# Exploring an antibody interface with archaeal YciH

The target is the stress response translation initiation inhibitor YciH from Archaea, possibly a single domain of it.

Target sequence: MEMRRFGKPTTVVEGLKMSERDLHELARKMKKGLAAGGTVKDGIILLQGDHRENAAKILVESGFSQGSIEIL

The site is largely helix and loop. One part includes Met18, Asp22, Glu25, Leu26 and Lys29, and the other runs from Val60 to Ser68, through a loop formed by Gly63, Phe64 and Ser65.

The binder is an antibody Fv with a heavy chain (HC) and a light chain (LC).

Starting sequences: VH: QVQLVQSGAEVKKPGASVKVSCKAFGYSFTNYAFHWVRQAPGQGLEWVGWINPDIGITNYAQKFQGRVTMTRDTSISTAYMELSRLRSDDTAVYYCARREAYLEALDIWGQGTMVTVSS VL: DIQMTQSPSSVSASVGDRVTIACRASESIRNYLNWYQQRPGKAPQLLIYAASNLQSGVPSRFSGSGSGTDFTLTINSLQPEDFATYYCQQWYDTLATFGGGTKLEIK

Here is the predicted structure of the unmutated complex.
Amino acid sequence: MEMRRFGKPTTVVEGLKMSERDLHELARKMKKGLAAGGTVKDGIILLQGDHRENAAKILVESGFSQGSIEIL
Amino acid sequence: QVQLVQSGAEVKKPGASVKVSCKAFGYSFTNYAFHWVRQAPGQGLEWVGWINPDIGITNYAQKFQGRVTMTRDTSISTAYMELSRLRSDDTAVYYCARREAYLEALDIWGQGTMVTVSS
Amino acid sequence: DIQMTQSPSSVSASVGDRVTIACRASESIRNYLNWYQQRPGKAPQLLIYAASNLQSGVPSRFSGSGSGTDFTLTINSLQPEDFATYYCQQWYDTLATFGGGTKLEIK
């Protein structure tokens, strides 16, 4: 997770090997499921707030292996 | 009651494409990722890739990148795998399988679709 | 890539015997290891998930053990229907990998 300069936590989802189209679809699903703002930038999904545990759950439910997910 | 039913056997020539379907019954189609696994005659299992049927994101084994396309039609609870530029060594039974996220395992398998590529 | 090595590649055993099949991962996969049974001419079926948990409907004569890199599938008191090929499969990373399989022949 990357902490913003203004003290606002940001969840950073990186290391995704997928198309730009798929990244935006995944980001849309995460924003909806977490009720959080966010964007896609340079192959990274950025979510407002500390959503590390719940974002990981969405990844696993979406098809990613739990072992491939590292929460820092 | 829960099952996956695949399309019938295909015979293709090298260079052609094949599209295999996998229809889901007895559960909520979009809640589970679908995997495709193939098995050449007398050989072991080889993973091809997966698709999330809710949002359509895909993940392919590097060996198949650029030749495989996985899609779905949620209105008929059906997943598809298309393999292009077929070669004789693509001859295999192609299985679809449902991933159960809680188990992190393929808990339901289709019956398989034989694809034969010969000149 | 995480490579999965199964041994032996085949085994012959009699009804009533105990058989142990080994699976080794090239790096630690913790307990993200599944076992599948494939009877001749049939699709694979899930036997064991997370190294040691029996899937619903699997007879209690099957058991799994291990963690890290070394895993075993044990079949107690072999039955004629256990004639099949057994595959281990890791799901520690997104690129699932199967072992080469172990063919069990009942004799």
């Amino acid at each position: 997770m990357e902490m913003r300069r203004f003290g606002k936590p940001t969840t950073v989802v990186e290391g995704l090997k997928m198309s730009e189209r798929d990244l935006h679809e995944l980001a849309r699903k995460m924003k909806k499921g977490l009720a959080a703002g966010g964007t896609v930038k340079d192959g990274i999904i950025l979510l407002q707030g500390d959503h590390r545990e719940n974002a990981a759950k969405i990844l696993v439910e979406s098809g990613f292996s739990q072992g491939s997910i590292e929460i820092l | 009651q829960v099952q996956l039913v695949q399309s019938g056997a295909e015979v293709k020539k090298p260079g052609a494409s094949v599209k295999v379907s996998c229809k889901a019954f007895g559960y909520s189609f979009t809640n589970y990722a679908f995997h495709w696994v193939r098995q050449a005659p007398g050989q072991g299992l080889e993973w091809v890739g997966w698709i999330n049927p809710d949002i359509g994101i895909t993940n392919y084994a590097q060996k198949f990148q650029g030749r495989v396309t996985m899609t779905r039609d949620t209105s008929i609870s059906t997943a598809y795998m298309e393999l292009s530029r077929l070669r004789s060594d693509d001859t295999a039974v192609y299985y679809c399988a449902r991933r159960e996220a809680y188990l992190e395992a393929l808990d339901i398998w289709g019956q398989g679709t034989m694809v034969t590529v010969s000149s | 890539d995480i490579q999965m090595t199964q041994s032996p590649s085949s085994v012959s055993a009699s009804v009533g015997d105990r058989v142990t099949i080994a699976c080794r991962a090239s790096e630690s996969i913790r307990n993200y290891l599944n076992w599948y049974q494939q009877r001749p001419g049939k699709a694979p079926q899930l036997l064991i998930y997370a190294a040691s948990n029996l899937q619903s409907g699997v007879p209690s004569r099957f058991s799994g053990s291990g963690s890290g890199t070394d895993f075993t599938l044990t079949i107690n008191s072999l039955q004629p229907e256990d004639f099949a090929t057994y595959y281990c499969q890791q799901w520690y990373d997104t690129l699932a990998t199967f072992g080469g399989g172990t063919k069990l022949e009942i004799k």

Numbering is sequential along each chain and follows no antibody scheme. Binder residues are marked HC or LC, and unmarked residues belong to the target. All structures and outcomes here are predictions drawn from modelled interfaces, with nothing measured. Each variant is compared with the parent sequence, meaning the best design so far.

## 1. HC I57R and LC T94E

HC Ile57 rests against Asp22 and Phe64, while LC Thr94 hydrogen-bonds to Ser65 and Ser68. What happens when both become charged?

Prediction: The modelled interaction gets much weaker, and the parent sequence stays. The variant cannot be placed reliably on the target, so its contacts are unknown. Either charge may be costly to bury.

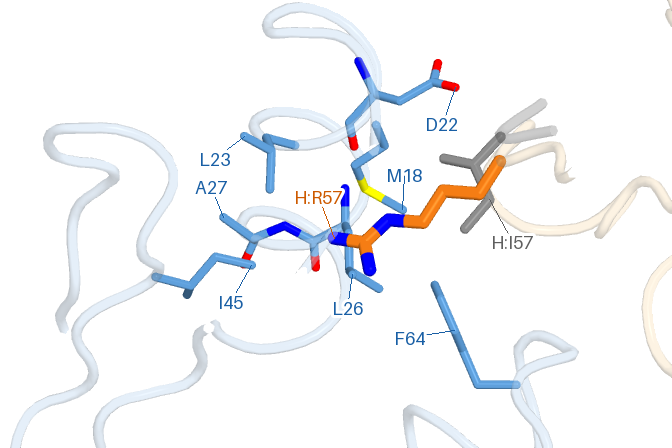
HC I57R laid onto the parent pose near Met18, Asp22 and Phe64, with the old side chain gray, the new one orange and target residues blue. Here and below, any dashes link polar atoms that lie close in one sampled model; the description keeps to bonds found in a majority of the models.

## 2. HC Y102K and LC D93S

HC Tyr102 has no consistent target contact, and LC Asp93 only grazes Ser65 and Ser68. How do lysine and serine compare?

Prediction: This variant is predicted to bind better, and both mutations are carried forward. The LC Ser93 backbone bonds to Ser65 as LC Tyr92 loses that bond, and HC Ile57 gains contact with Met18. HC Lys102 finds no lasting partner. A small neutral residue may suit the light-chain loop, though the two effects cannot be separated.

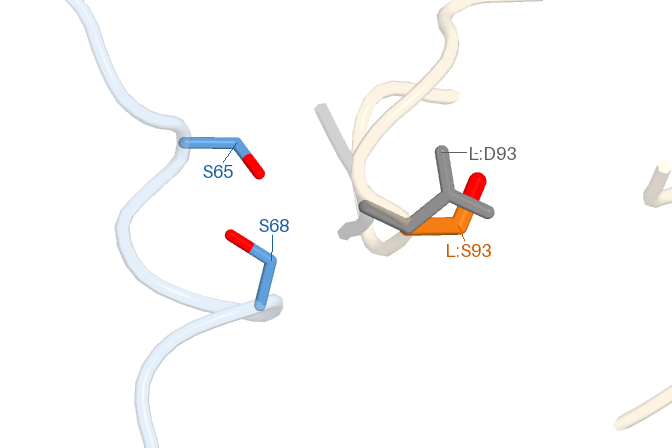
LC D93S beside target Ser65 and Ser68.

## 3. HC N52R and LC T94G

HC Asn52 lies against Ser62 and bonds to its backbone, while LC Thr94 now only brushes Ser65 and Ser68. What follows from lengthening one side chain and removing the other?

Prediction: The pair is predicted to be very damaging and is dropped. HC Arg52 still touches Ser62 and bonds to the Glu61 backbone, but sits close to Lys29. The LC Gly94 backbone bonds to Ser65. Repulsion between positive charges, or glycine's flexibility, may outweigh these bonds.

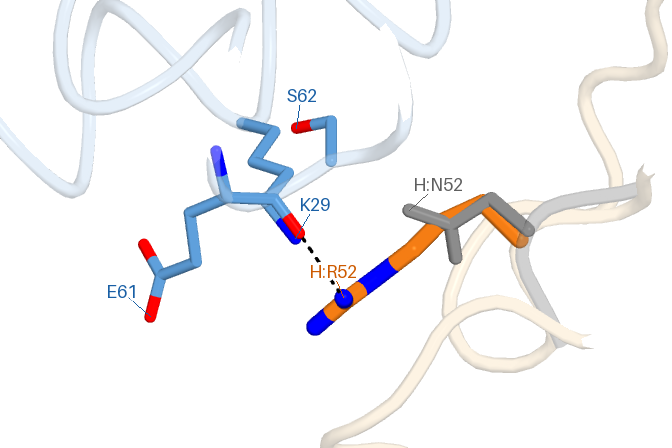
HC N52R with target Lys29, Glu61 and Ser62.

## 4. HC W50V and LC W91Q

HC Trp50 covers Ser62, Gly63 and Phe64, and LC Trp91 meets Phe64 and Ser65. What do smaller side chains do here?

Prediction: The modelled interface deteriorates sharply, so neither mutation is kept. HC Val50 scarcely reaches Gly63, and LC Gln91 trades packing for a backbone bond to Ser65. New hydrogen bonds elsewhere apparently cannot make up for the lost aromatic surface.

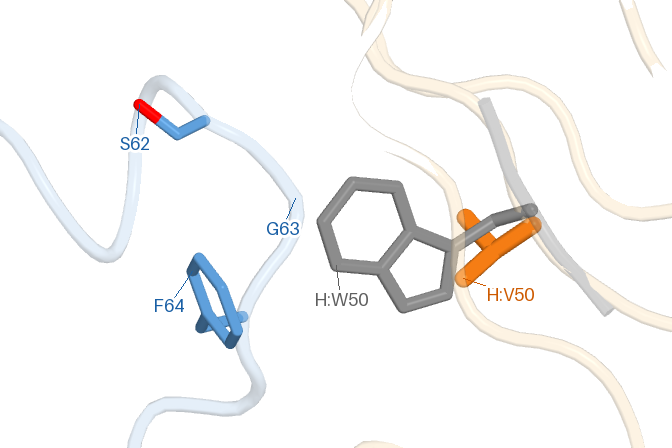
HC W50V beside target Ser62, Gly63 and Phe64.

## 5. HC W50T and HC I57H

HC Trp50 spans Ser62 to Phe64, and HC Ile57 touches Met18, Asp22 and Phe64. How do more polar replacements fare?

Prediction: They are predicted to weaken binding greatly, and the parent sequence stands. No dependable pose emerges, so lost hydrophobic packing is only a plausible explanation.

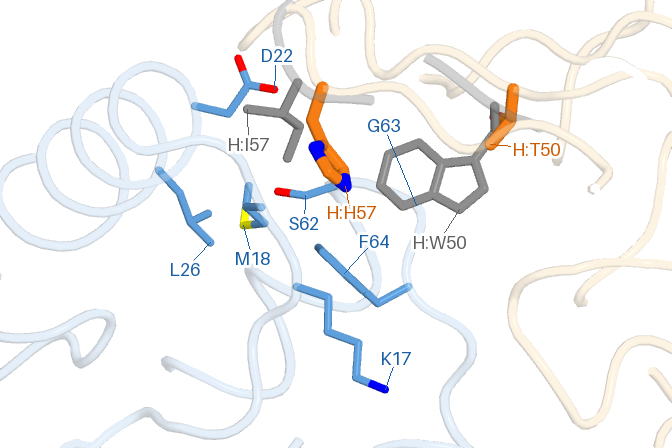
HC W50T and HC I57H with target Met18, Asp22, Gly63 and Phe64.

## 6. HC G56L and LC Y92F

HC Gly56 lies just within reach of Asp22. LC Tyr92 contacts Gly67 and bonds to Ser68, backbone to backbone. What comes of adding a side chain to one and removing a hydroxyl from the other?

Prediction: The variant is predicted to bind worse and is set aside. LC Phe92 keeps those contacts and adds a backbone bond to Ser65, while HC Leu56 only skims Arg21 and Asp22. HC Ile57 shifts from Phe64 to Leu26, and HC Thr58 loses its backbone bond to Asp22, suggesting that leucine disturbs this heavy-chain loop.

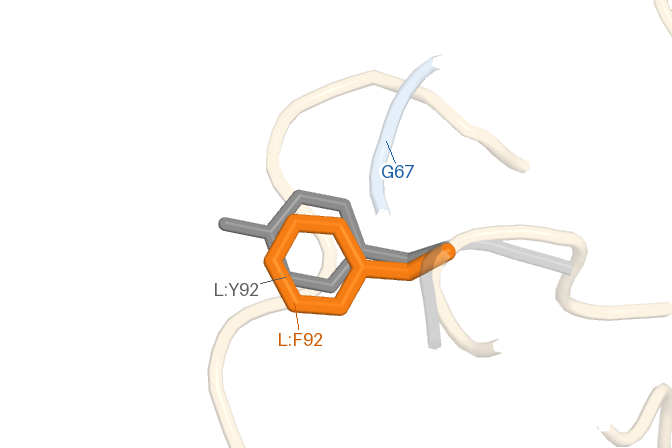
LC Y92F next to target Gly67.

## 7. HC R99N and LC Y32T

HC Arg99 bonds to the backbones of Val60 and Phe64 and lies against Val60 and Gly63. LC Tyr32 rests on Gln66 and Gly67. What if both are shortened?

Prediction: The modelled interaction becomes far weaker, and the pair is discarded. Neither replacement keeps a steady hold on the target, probably because neither reaches far enough.

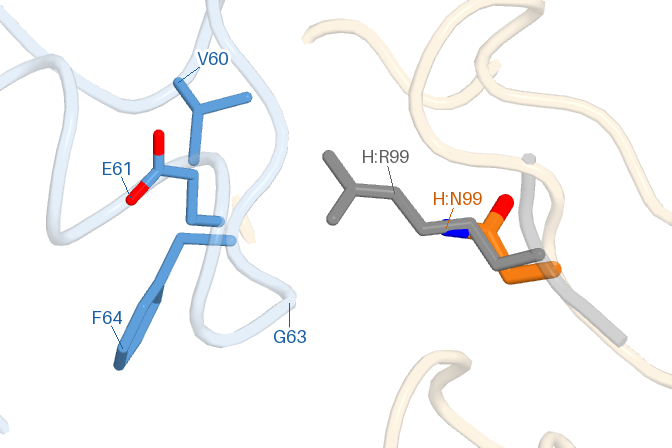
HC R99N with target Val60, Gly63 and Phe64.

## 8. LC W91V and LC T94N

LC Trp91 presses against Phe64 and Ser65, whereas LC Thr94 makes only glancing contact with Ser65 and Ser68. How do valine and asparagine change the picture?

Prediction: The modelled interface improves, and this variant becomes the parent sequence. LC Asn94 contacts Phe64 and hydrogen-bonds to Ser68 and the Ser65 backbone. The backbones of LC Val91 and LC Tyr92 gain bonds to Ser65, while LC Ser93 loses its own. This polar network may suit the two target serines better than the bulky ring does.

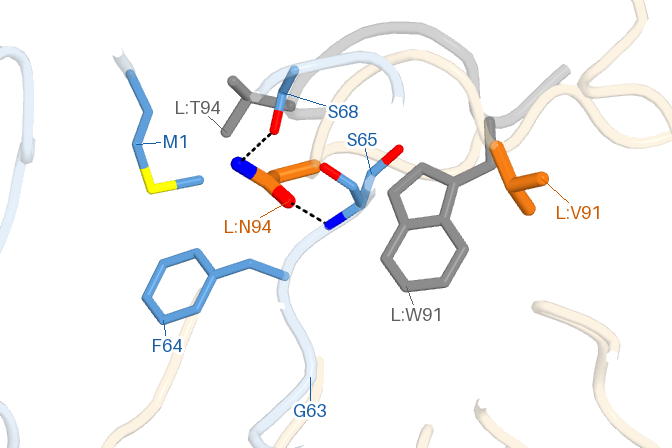
LC W91V and LC T94N near target Phe64, Ser65 and Ser68.

## 9. HC I55H and LC Y32T

HC Ile55 nestles among Glu25, Leu26 and Lys29, and LC Tyr32 covers Gln66 and Gly67. What happens with histidine and threonine in their places?

Prediction: Much worse binding is predicted, leaving the parent sequence unchanged. HC His55 keeps Lys29 and bonds to Ser62 but gives up Glu25 and Leu26. LC Thr32 again has no stable contact. Lost packing in either chain could be responsible.

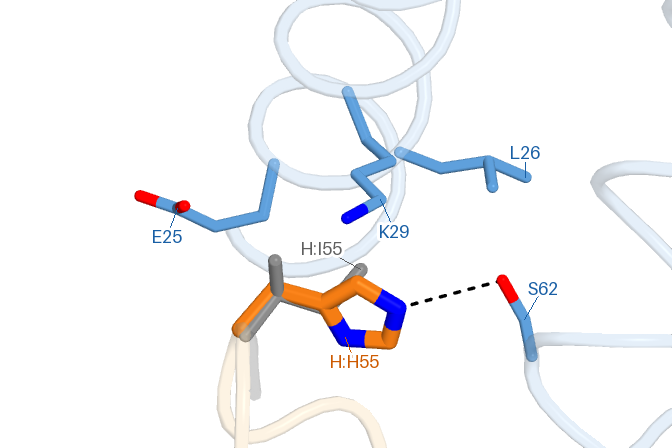
HC I55H among target Glu25, Leu26, Lys29 and Ser62.

## 10. HC W50Y and LC S93G

HC Trp50 now sits on Gly63 and Phe64, and LC Ser93 hardly meets Ser65. What is the effect of a different aromatic ring together with a glycine?

Prediction: The combination is predicted to be strongly damaging and is not kept. HC Tyr50 touches Gly63 and bonds to its backbone but loses Phe64, while LC Gly93 remains marginal. Tyrosine may be a poor substitute for tryptophan's broad ring, and glycine may loosen its loop.

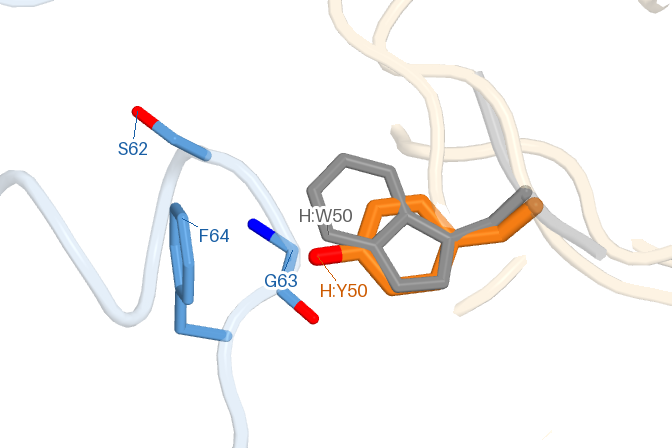
HC W50Y with target Ser62, Gly63 and Phe64.

## 11. HC A33V and LC Y92K

HC Ala33 grazes Ser62 and Gly63. LC Tyr92 contacts Gly67 and uses its backbone to bond to Ser65 and Ser68. How do valine and lysine fit?

Prediction: The modelled interaction gets stronger, and both mutations join the parent sequence. HC Val33 settles against Gly63, and LC Lys92 preserves the tyrosine's contacts. Valine plausibly fills a small gap, although no variant tests it alone.

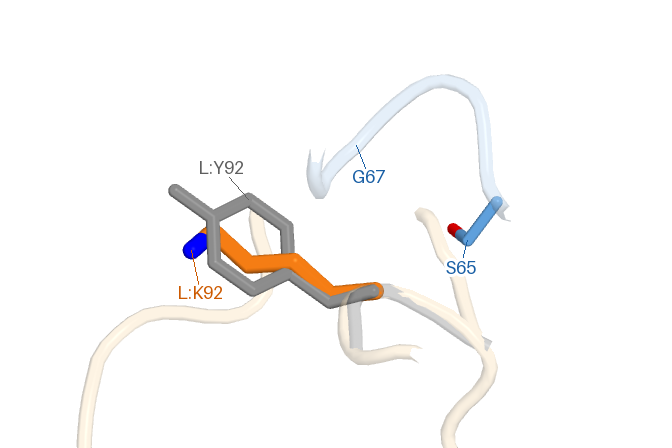
LC Y92K beside target Ser65 and Gly67.

## 12. HC R99S and LC R30E

HC Arg99 bonds to the Val60 and Phe64 backbones and touches Gly63, while LC Arg30 only brushes Gly67. What happens without these arginines?

Prediction: The variant is predicted to bind far worse and is dropped. Neither new residue holds a target contact, and packing against Phe64 and Gln66 is lost elsewhere. The missing HC Arg99 bonds are a likely cause.

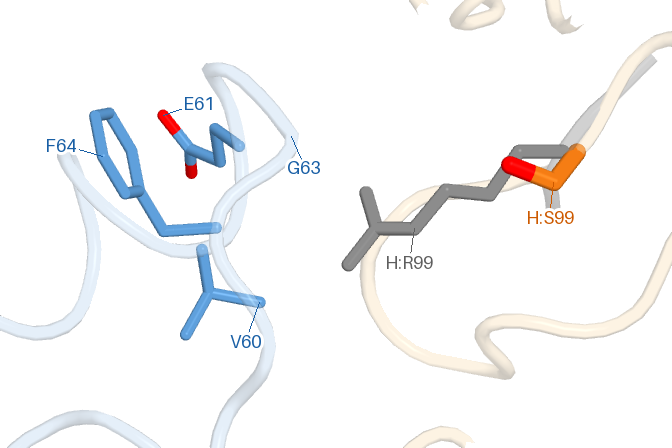
HC R99S near target Val60, Gly63 and Phe64.

## 13. HC W50L and HC I55L

HC Trp50 contacts Gly63 and Phe64, and HC Ile55 contacts Glu25, Leu26 and Lys29. How does leucine serve at both positions?

Prediction: The modelled interface deteriorates, and the parent sequence is retained. HC Leu50 hardly reaches Gly63. HC Leu55 keeps Lys29 and gains a backbone bond to Arg21, but leaves Glu25 and Leu26. Shape seems to matter as well as hydrophobicity.

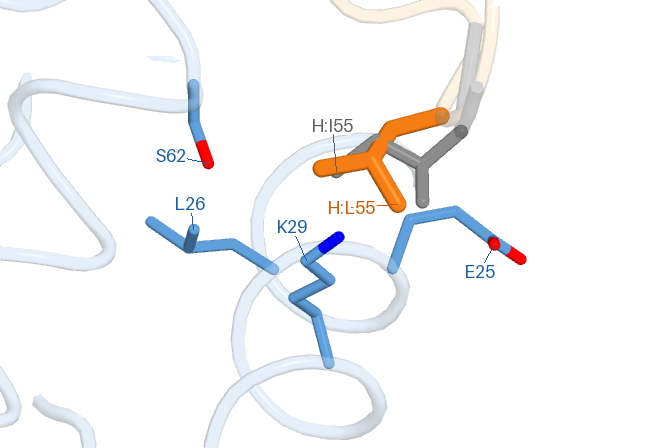
HC I55L with target Glu25, Leu26 and Lys29.

## 14. HC I55K and HC R99Y

HC Ile55 lies along Glu25, Leu26 and Lys29, while HC Arg99 engages Val60, Gly63 and Phe64. What if the first gains a positive charge and the second becomes aromatic?

Prediction: These mutations are predicted to weaken binding severely, and neither is kept. The pose is too uncertain to assign contacts. Lysine might repel Lys29, and tyrosine probably cannot reproduce arginine's hydrogen bonds.

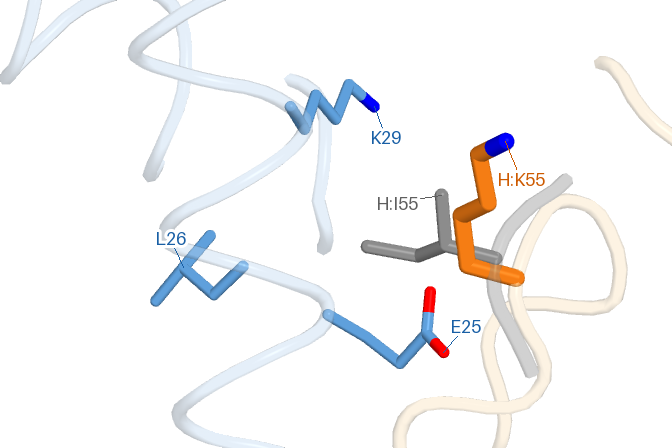
HC I55K near target Glu25, Leu26 and Lys29.

## 15. HC E104R and LC S93P

HC Glu104 rests against Gln66 and bonds to its backbone, and LC Ser93 lightly touches Ser65. What do a charge reversal and a proline bring?

Prediction: The modelled interaction weakens greatly, so the parent sequence stays. HC Arg104 bonds to Gln66 but loses the backbone bond and packing there. LC Pro93 only skims Ser65 and Ser68, and HC Ile57 loses Phe64. Glutamate probably accepts a backbone hydrogen bond that arginine cannot, and proline may also strain its loop.

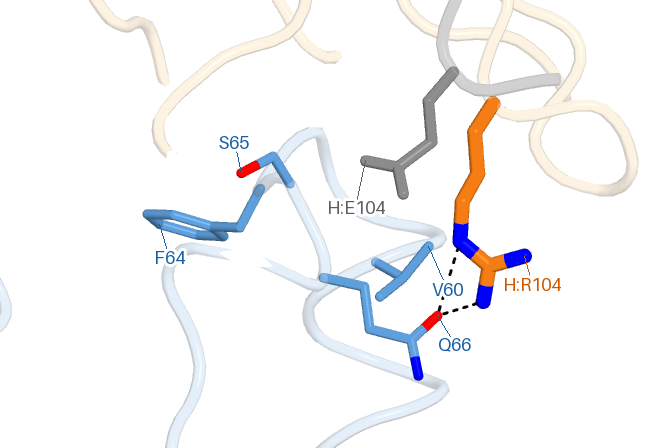
HC E104R with target Val60, Phe64, Ser65 and Gln66.

## 16. HC I57L and HC R99Y

HC Ile57 meets Met18, Asp22 and Phe64, and HC Arg99 bridges the Val60 and Phe64 backbones. How do leucine and tyrosine perform together?

Prediction: The pair is predicted to be highly damaging and is discarded. HC Leu57 keeps the same partners, although HC Thr58 loses its bond to Asp22. HC Tyr99 makes no persistent contact, which points to arginine's removal as the likelier cause.

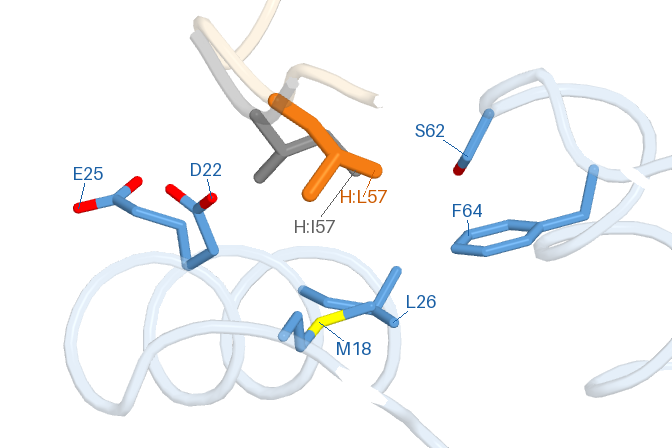
HC I57L among target Met18, Asp22, Leu26 and Phe64.

## 17. HC W50L and LC K92S

HC Trp50 covers Gly63 and Phe64. LC Lys92 touches Gly67, and its backbone bonds to Ser65 and Ser68. What results from trimming both?

Prediction: This variant is predicted to bind worse and is not carried forward. HC Leu50 again only grazes Gly63, and HC Ile57 loses Phe64. LC Ser92 retains the backbone bonds but loses Gly67. Reduced packing probably explains the decline.

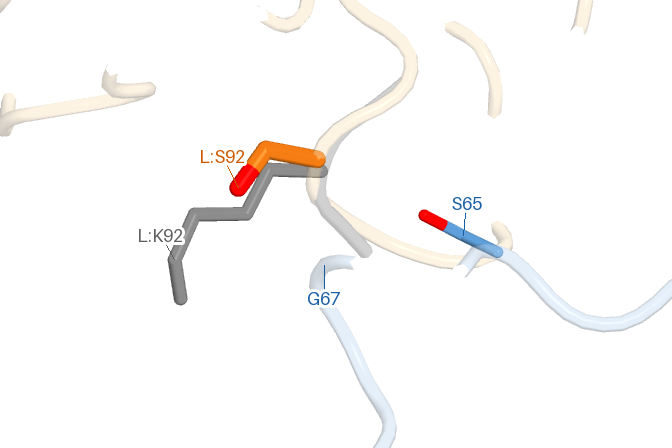
LC K92S beside target Ser65 and Gly67.

## The resulting design

Variant 11 is the best overall and is predicted to bind far better than the starting design, with a confidently modelled interface. It carries HC A33V, HC Y102K, LC W91V, LC Y92K, LC D93S and LC T94N.

Final sequences: VH: QVQLVQSGAEVKKPGASVKVSCKAFGYSFTNYVFHWVRQAPGQGLEWVGWINPDIGITNYAQKFQGRVTMTRDTSISTAYMELSRLRSDDTAVYYCARREAKLEALDIWGQGTMVTVSS VL: DIQMTQSPSSVSASVGDRVTIACRASESIRNYLNWYQQRPGKAPQLLIYAASNLQSGVPSRFSGSGSGTDFTLTINSLQPEDFATYYCQQVKSNLATFGGGTKLEIK

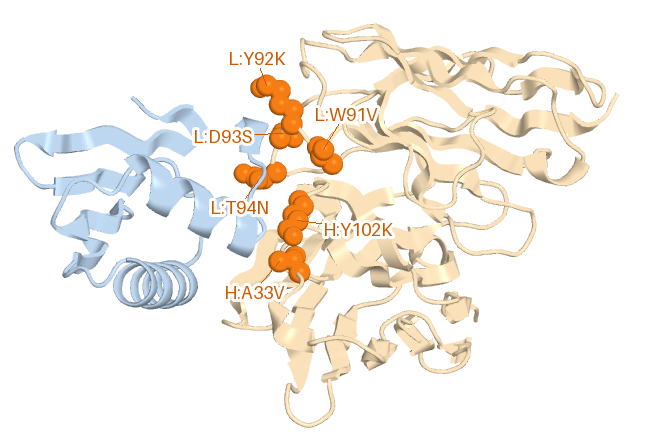
The whole final complex, with the target pale blue, the binder pale orange and side chains that differ from the start as orange spheres.

## What this target wants from a binder

Because the mutations come in pairs, preferences at single positions are inferences.

Around Gly63 and Phe64, the predictions favor the broad ring of HC Trp50, a compact hydrophobic residue such as HC Val33, and the long hydrogen-bond donor HC Arg99, which reaches the target backbone.

From Met18 to Lys29, they favor the branched hydrophobic side chains of HC Ile55 and HC Ile57, with HC Gly56 between them. Nearby, HC Asp54 forms a salt bridge with Lys29, HC Thr58 bonds to Asp22 and the short, neutral HC Asn52 bonds to the Ser62 backbone.

From Ser65 to Ser68, they favor hydrogen bonds from the acidic HC Glu104, the amide of LC Asn94 and the backbones of LC Val91 and LC Lys92. The aromatic LC Tyr32 and a side chain at LC position 92 long enough to meet Gly67 supply the packing.

The predictions argue against shrinking HC Trp50 or LC Tyr32, replacing HC Arg99, reversing the charge of HC Glu104, putting polar or charged residues at HC positions 55 and 57, and bringing positive charge close to Lys29.